# Side-chain changes in a minibinder against a FabA/FabZ dehydratase

A phenylalanine on a beta strand, offering both an aromatic ring and backbone groups for pairing, marked the binding site on the beta-hydroxyacyl-(acyl-carrier-protein) dehydratase (FabA/FabZ) of Hallella multisaccharivorax. All structures and effects on binding described here were computed, and none was measured.

Target sequence: MMNILKNLLYKIDSNEASHDNTIFHIALIKDSWIYRAHFPGNPVTPGVCIVQTALELLEQIINCELEITEVKDIRFLHILSPVACPKVDFVFTTIINTGGDISTMVNVMKNNTTFAQLSFTARNIPNKEAK

Starting minibinder, 94 residues: MIKINGFIINPYEEEDGDEKSYIIEIIYEDYIFEFETEDEELFKELIEIVISYLKKEKFSDSKEFRSKFLNPRGPFHPLSVANTGVSFRMRRIR

In the starting model, the binder's fifth strand paired with the target backbone at Val71, Ile74 and Phe76. Its second helix lay against target Glu67 to Glu70, and the loop between helix and strand reached target Val48, His78 and Ile79. Each mutant was made from, and compared with, the best design at that point, called the parent sequence.

## 1. Arginine 73 to tyrosine

Changing binder arginine 73 to tyrosine was predicted to be severely damaging. The arginine, in the loop after the second helix, had only grazed target Ile4, yet the mutant could not be placed on the target with confidence. So slight a contact did not explain the loss, and arginine was kept.

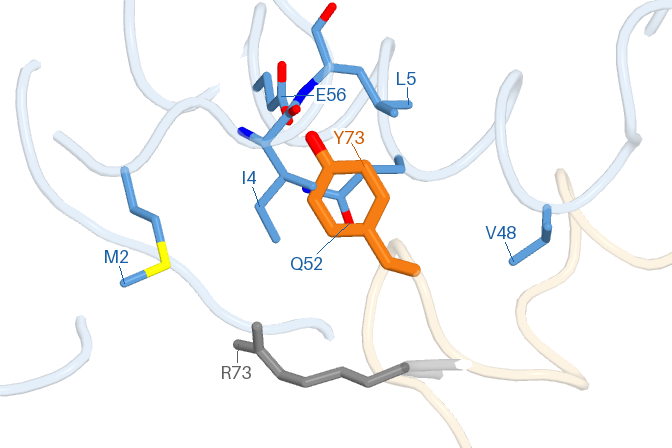
Arginine 73 (gray) to tyrosine (orange), with the mutant overlaid on the parent pose and target Met2, Ile4, Leu5, Val48, Gln52 and Glu56 in blue. Each close-up shows one of several predicted models, with close polar atoms joined by dashes; the text counts only contacts that most of the models share.

## 2. Lysine 63 to arginine

The change of binder lysine 63 to arginine was predicted to be tolerated. Neither residue made a lasting target contact from this position in the second helix, and the positive charge was preserved. With no clear benefit, the change was not adopted.

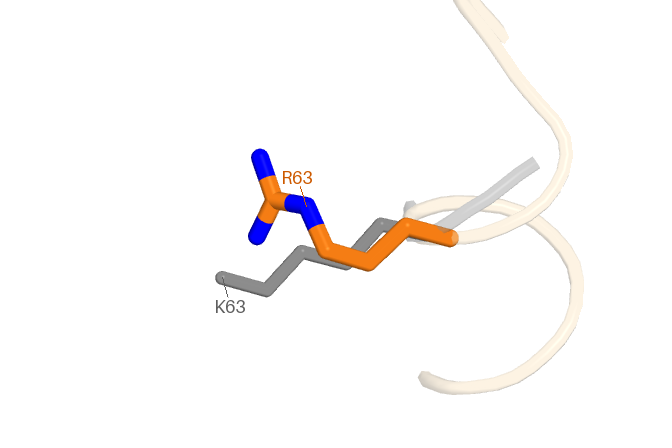
Lysine 63 to arginine, with no target residue near enough to be shown.

## 3. Arginine 66 to methionine

Converting binder arginine 66 to methionine was expected to reduce affinity. The arginine, also in the second helix, had no consistent target partner, but the binding mode became uncertain without it. The contacts offered no explanation, and the parent sequence stood.

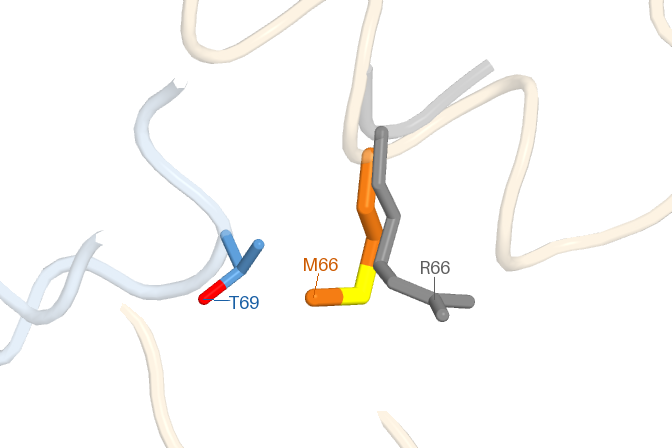
Arginine 66 to methionine, beside target Thr69.

## 4. Leucine 42 to isoleucine

A predicted gain followed the change of binder leucine 42 to isoleucine. Neither side chain engaged the target steadily from this position in the first helix. Moving the branch point closer to the backbone may have adjusted packing within the binder, although the interface gave no evidence of a cause. The mutant became the parent sequence.

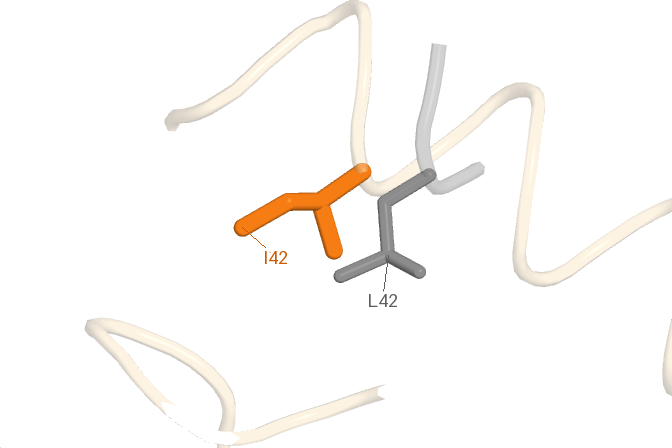
Leucine 42 to isoleucine, with no target residue in drawing range.

## 5. Threonine 84 to alanine

Changing binder threonine 84 to alanine was expected to enhance affinity. In the parent sequence, this loop residue just before the fifth strand rested against target Ile79, whereas alanine met both His78 and Ile79. A backbone hydrogen bond also appeared between binder Leu79 and target Val48. The smaller, unbranched side chain plausibly let the loop settle closer to the target. The change was carried forward alongside Ile42.

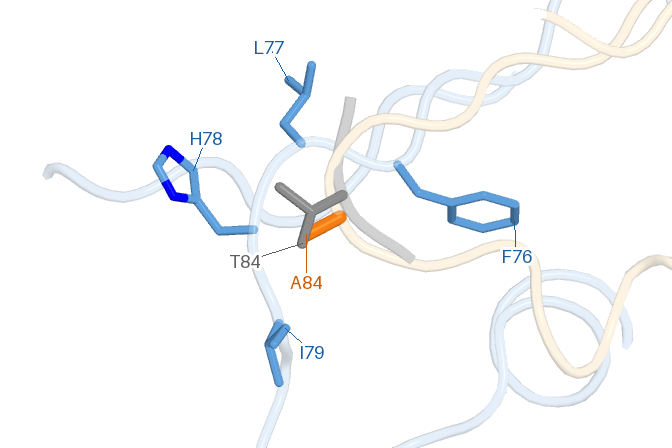
Threonine 84 to alanine, with target Phe76, Leu77, His78 and Ile79.

## 6. Glutamate 40 to lysine

Predicted affinity was essentially unchanged on switching binder glutamate 40 to lysine. This first-helix position had no persistent target contact with either charge. The backbone bond from binder Leu79 to target Val48 disappeared without evident cost, suggesting that it was not decisive by itself. Glutamate was retained.

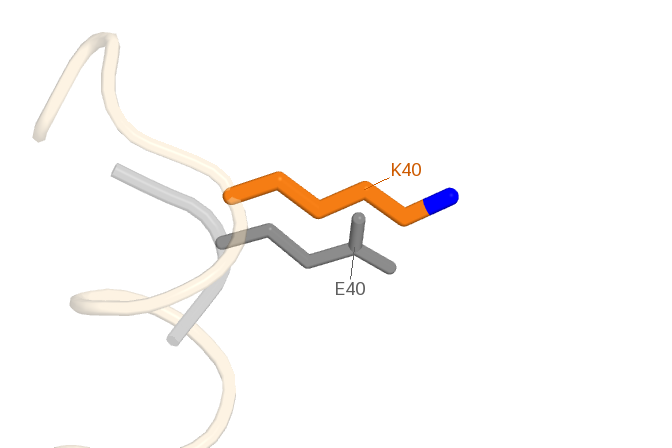
Glutamate 40 to lysine, with no target residue close enough to appear.

## 7. Asparagine 71 to aspartate

A large predicted loss came from changing binder asparagine 71 to aspartate. Just past the second helix, the asparagine had lain against target Glu67 and Ile68 and hydrogen-bonded to the Ile68 backbone. Aspartate merely brushed target Val48, and the binder shifted. Binder Val81 gained contact with target Phe39, but binder Ser67, Leu70 and Leu79 lost their respective interactions with target Glu67, Thr69 and Val48.

A carboxylate cannot donate a hydrogen bond as an amide does, and it may also have been repelled by target Glu67. The change was discarded.

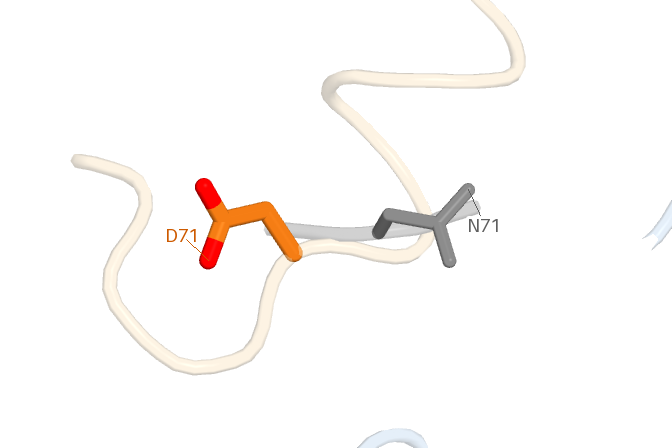
Asparagine 71 to aspartate, with the parent binder overlaid on the new pose and no target residue near enough to be drawn.

## 8. Methionine 90 to phenylalanine

Changing binder methionine 90 to phenylalanine was predicted to be neutral. This fifth-strand position kept its backbone bond and packing with target Val71 but stopped touching Glu70. Elsewhere, binder Arg66 gained a salt bridge to target Glu67 and contact with Thr69, binder Phe88 reached target Phe76, and binder Arg89 no longer sat close to the like charge of target Arg75. These rearrangements brought no net advantage, so methionine stayed.

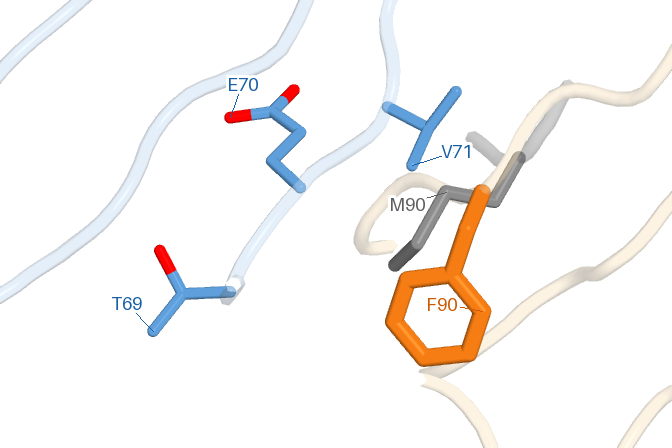
Methionine 90 to phenylalanine, with target Thr69, Glu70 and Val71.

## 9. Phenylalanine 76 to serine

The change of the binder's own phenylalanine 76 to serine was predicted to be tolerated. Neither the ring nor the small hydroxyl group held a stable target contact, consistent with a loop position that contributed little to the interface. The parent sequence was left as it was.

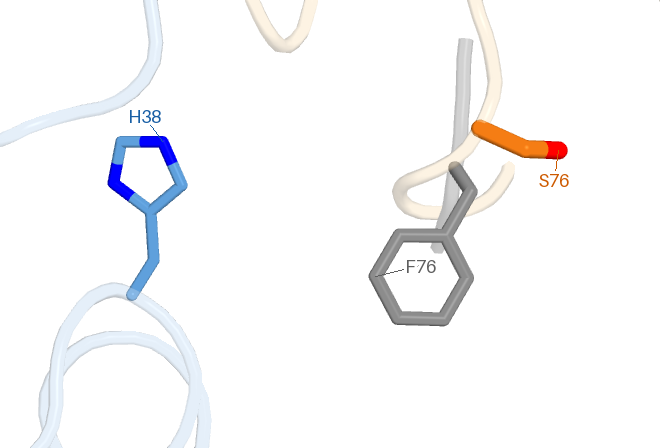
Binder phenylalanine 76 to serine, near target His38.

## 10. Proline 72 to isoleucine

Converting binder proline 72 to isoleucine was expected to reduce affinity sharply. Both residues sat against target Val48, so the contacts did not account for the difference. Proline restricts backbone rotation and may have held the loop in a shape that isoleucine could not maintain. Proline was kept.

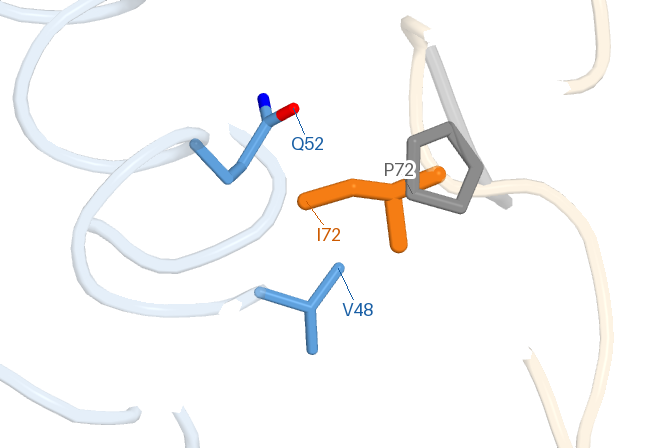
Proline 72 to isoleucine, with target Val48 and Gln52.

## 11. Phenylalanine 88 to tryptophan

Changing binder phenylalanine 88 to tryptophan produced a predicted loss. From the fifth strand, phenylalanine had nestled against target Val71 and Ile74 while its backbone bonded to Ile74. Tryptophan kept these interactions and added target Phe76. However, binder Leu70 lost target Thr69, and binder Asn71 lost both its contact with target Glu67 and its hydrogen bond to Ile68. The larger ring probably fitted at the expense of this neighboring patch, and it was not adopted.

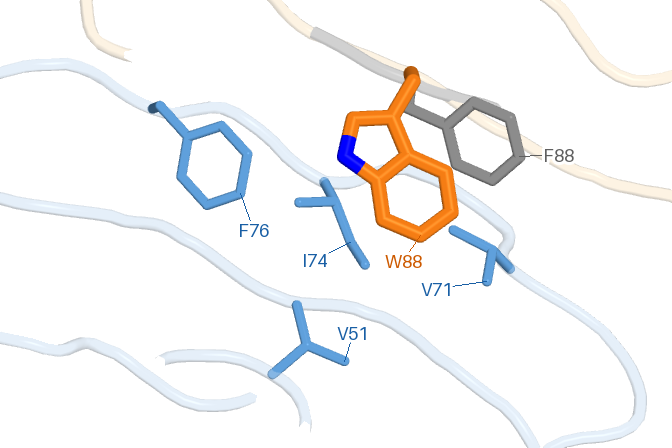
Phenylalanine 88 to tryptophan, among target Val51, Val71, Ile74 and Phe76.

## 12. Phenylalanine 88 to threonine

The change of binder phenylalanine 88 to threonine was predicted to be highly damaging. The ring had covered target Val71 and Ile74, and without it no reliable binding arrangement emerged. Threonine suits beta strands, but it was probably too short and polar for this hydrophobic surface. Phenylalanine remained.

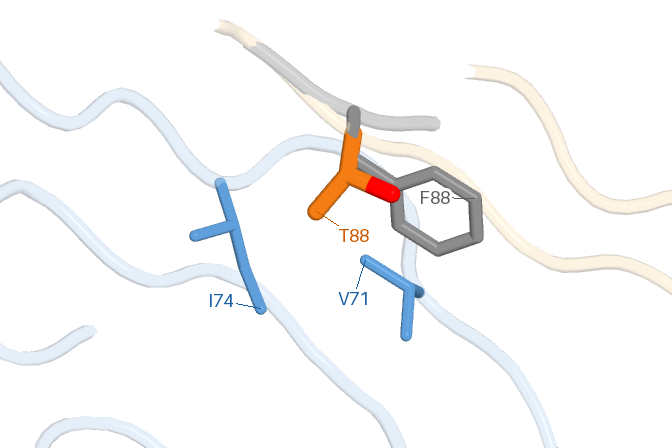
Phenylalanine 88 to threonine, with target Val71 and Ile74.

## 13. Serine 87 to lysine

Switching binder serine 87 to lysine was expected to reduce affinity. Both residues lay against target Arg75 from the fifth strand, but lysine brought a positive charge close to it. With binder Arg89 already near the same arginine, added repulsion was the likely cause. Serine was retained.

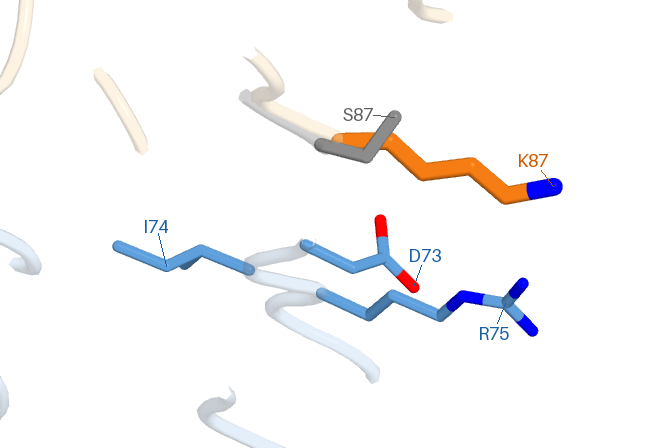
Serine 87 to lysine, with target Asp73, Ile74 and Arg75.

## 14. Serine 80 to alanine

Neither a gain nor a loss was predicted for changing binder serine 80 to alanine. The loop serine had made glancing contacts with target His38, Pro46, Gly47 and Val48, while alanine settled against Val48 alone. The hydroxyl group therefore seemed dispensable in this setting, but the change was not carried forward.

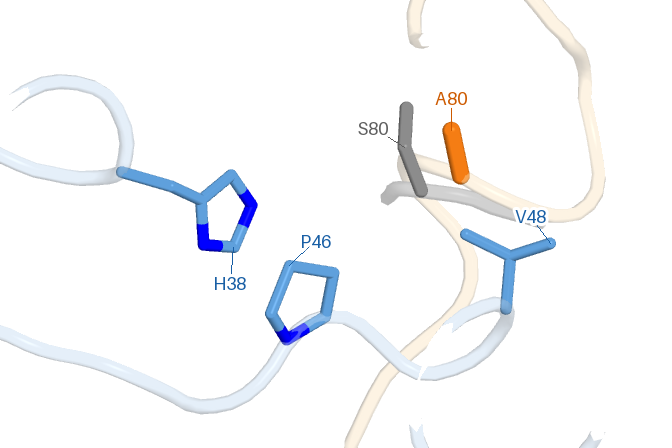
Serine 80 to alanine, with target His38, Pro46 and Val48.

## 15. Asparagine 83 to histidine

Changing binder asparagine 83 to histidine was predicted to be advantageous. The loop asparagine had hydrogen-bonded to the backbone of target Thr45, whereas histidine lay against target Phe39 and Val44. Contact between the flat imidazole ring and these nonpolar side chains apparently outweighed the lost bond. His83 joined Ile42 and Ala84 in the parent sequence.

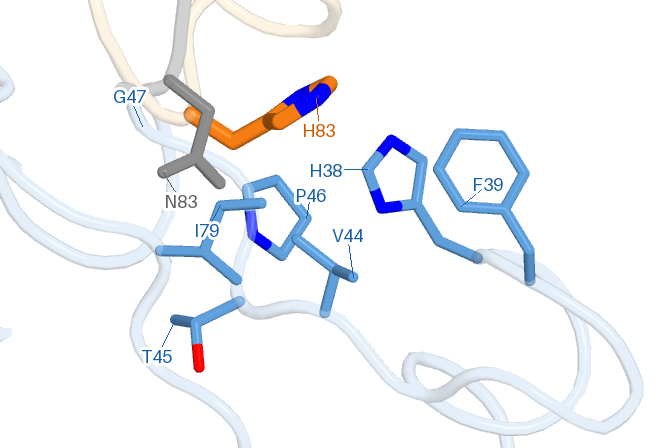
Asparagine 83 to histidine, with target His38, Phe39, Val44, Thr45, Pro46, Gly47 and Ile79.

## 16. Phenylalanine 88 to aspartate

A steep predicted loss accompanied the change of binder phenylalanine 88 to aspartate. Phenylalanine had contacted target Val71 and paired with the Ile74 backbone, but the mutant's position on the target was uncertain. Aspartate favors strands poorly and is costly to bury against nonpolar groups, and either property could have contributed. The change was rejected.

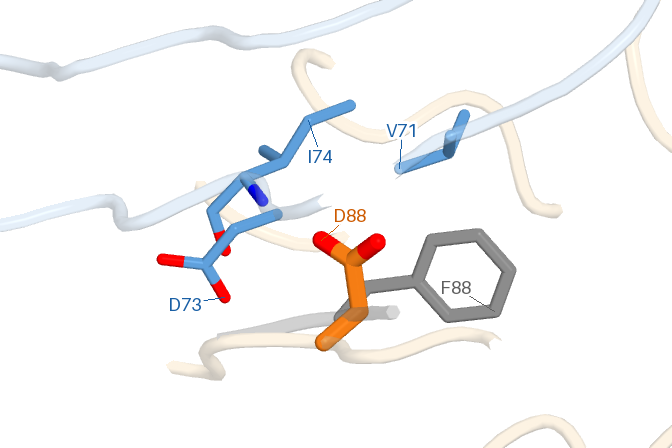
Phenylalanine 88 to aspartate, with the mutant overlaid on the parent pose beside target Val71, Asp73 and Ile74.

## 17. Arginine 73 to leucine

Converting binder arginine 73 to leucine was expected to reduce affinity greatly. The arginine had no lasting target contact in this parent sequence, yet the mutant complex could not be modelled with confidence. As with tyrosine, the contacts left the result unexplained. Both replacements removed a charge and added hydrophobic surface, which may have disturbed the loop. Arginine was kept.

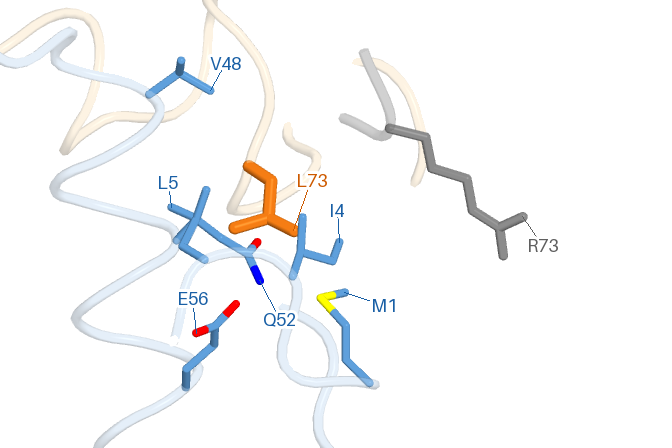
Arginine 73 to leucine, with the mutant overlaid on the parent pose near target Met1, Ile4, Leu5, Val48, Gln52 and Glu56.

## The best design

The best design combined leucine 42 to isoleucine, threonine 84 to alanine and asparagine 83 to histidine. It showed a large predicted gain over the starting minibinder, and its interface was modelled with confidence.

Final sequence: MIKINGFIINPYEEEDGDEKSYIIEIIYEDYIFEFETEDEEIFKELIEIVISYLKKEKFSDSKEFRSKFLNPRGPFHPLSVAHAGVSFRMRRIR

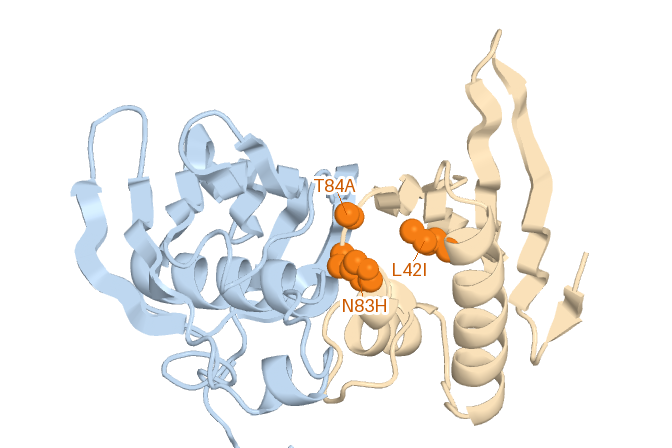
The whole final complex, with the target in pale blue, the binder in pale orange and the side chains that differ from the start as orange spheres.

## What the predictions favored

The predictions favored a binder strand paired with the target backbone: Gly85 and Val86 with target Phe76, Phe88 with target Ile74, and Met90 with target Val71. Binder position 88 preferred phenylalanine over larger, polar or charged alternatives, while position 90 accepted either methionine or phenylalanine. Binder Arg89 formed a salt bridge with target Asp73, and small, neutral Ser87 suited the position opposite target Arg75.

In the loop leading into that strand, the favored residues were a small alanine at position 84, against target His78 and Ile79, and a histidine ring at position 83, against target Phe39 and Val44. At the loop's other end, the models preferred the neutral amide of Asn71, bonded to the target Ile68 backbone, followed by rigid Pro72. Binder Ile42, Arg66 and Arg73 were also preferred despite making little or no target contact, whereas positions 40, 63, 76 and 80 tolerated the changes tried.

The predictions argued against placing a negative charge beside target Glu67, adding positive charge beside target Arg75, or enlarging a side chain at the cost of neighboring contacts. They also argued against assuming that a residue without target contacts was free to change.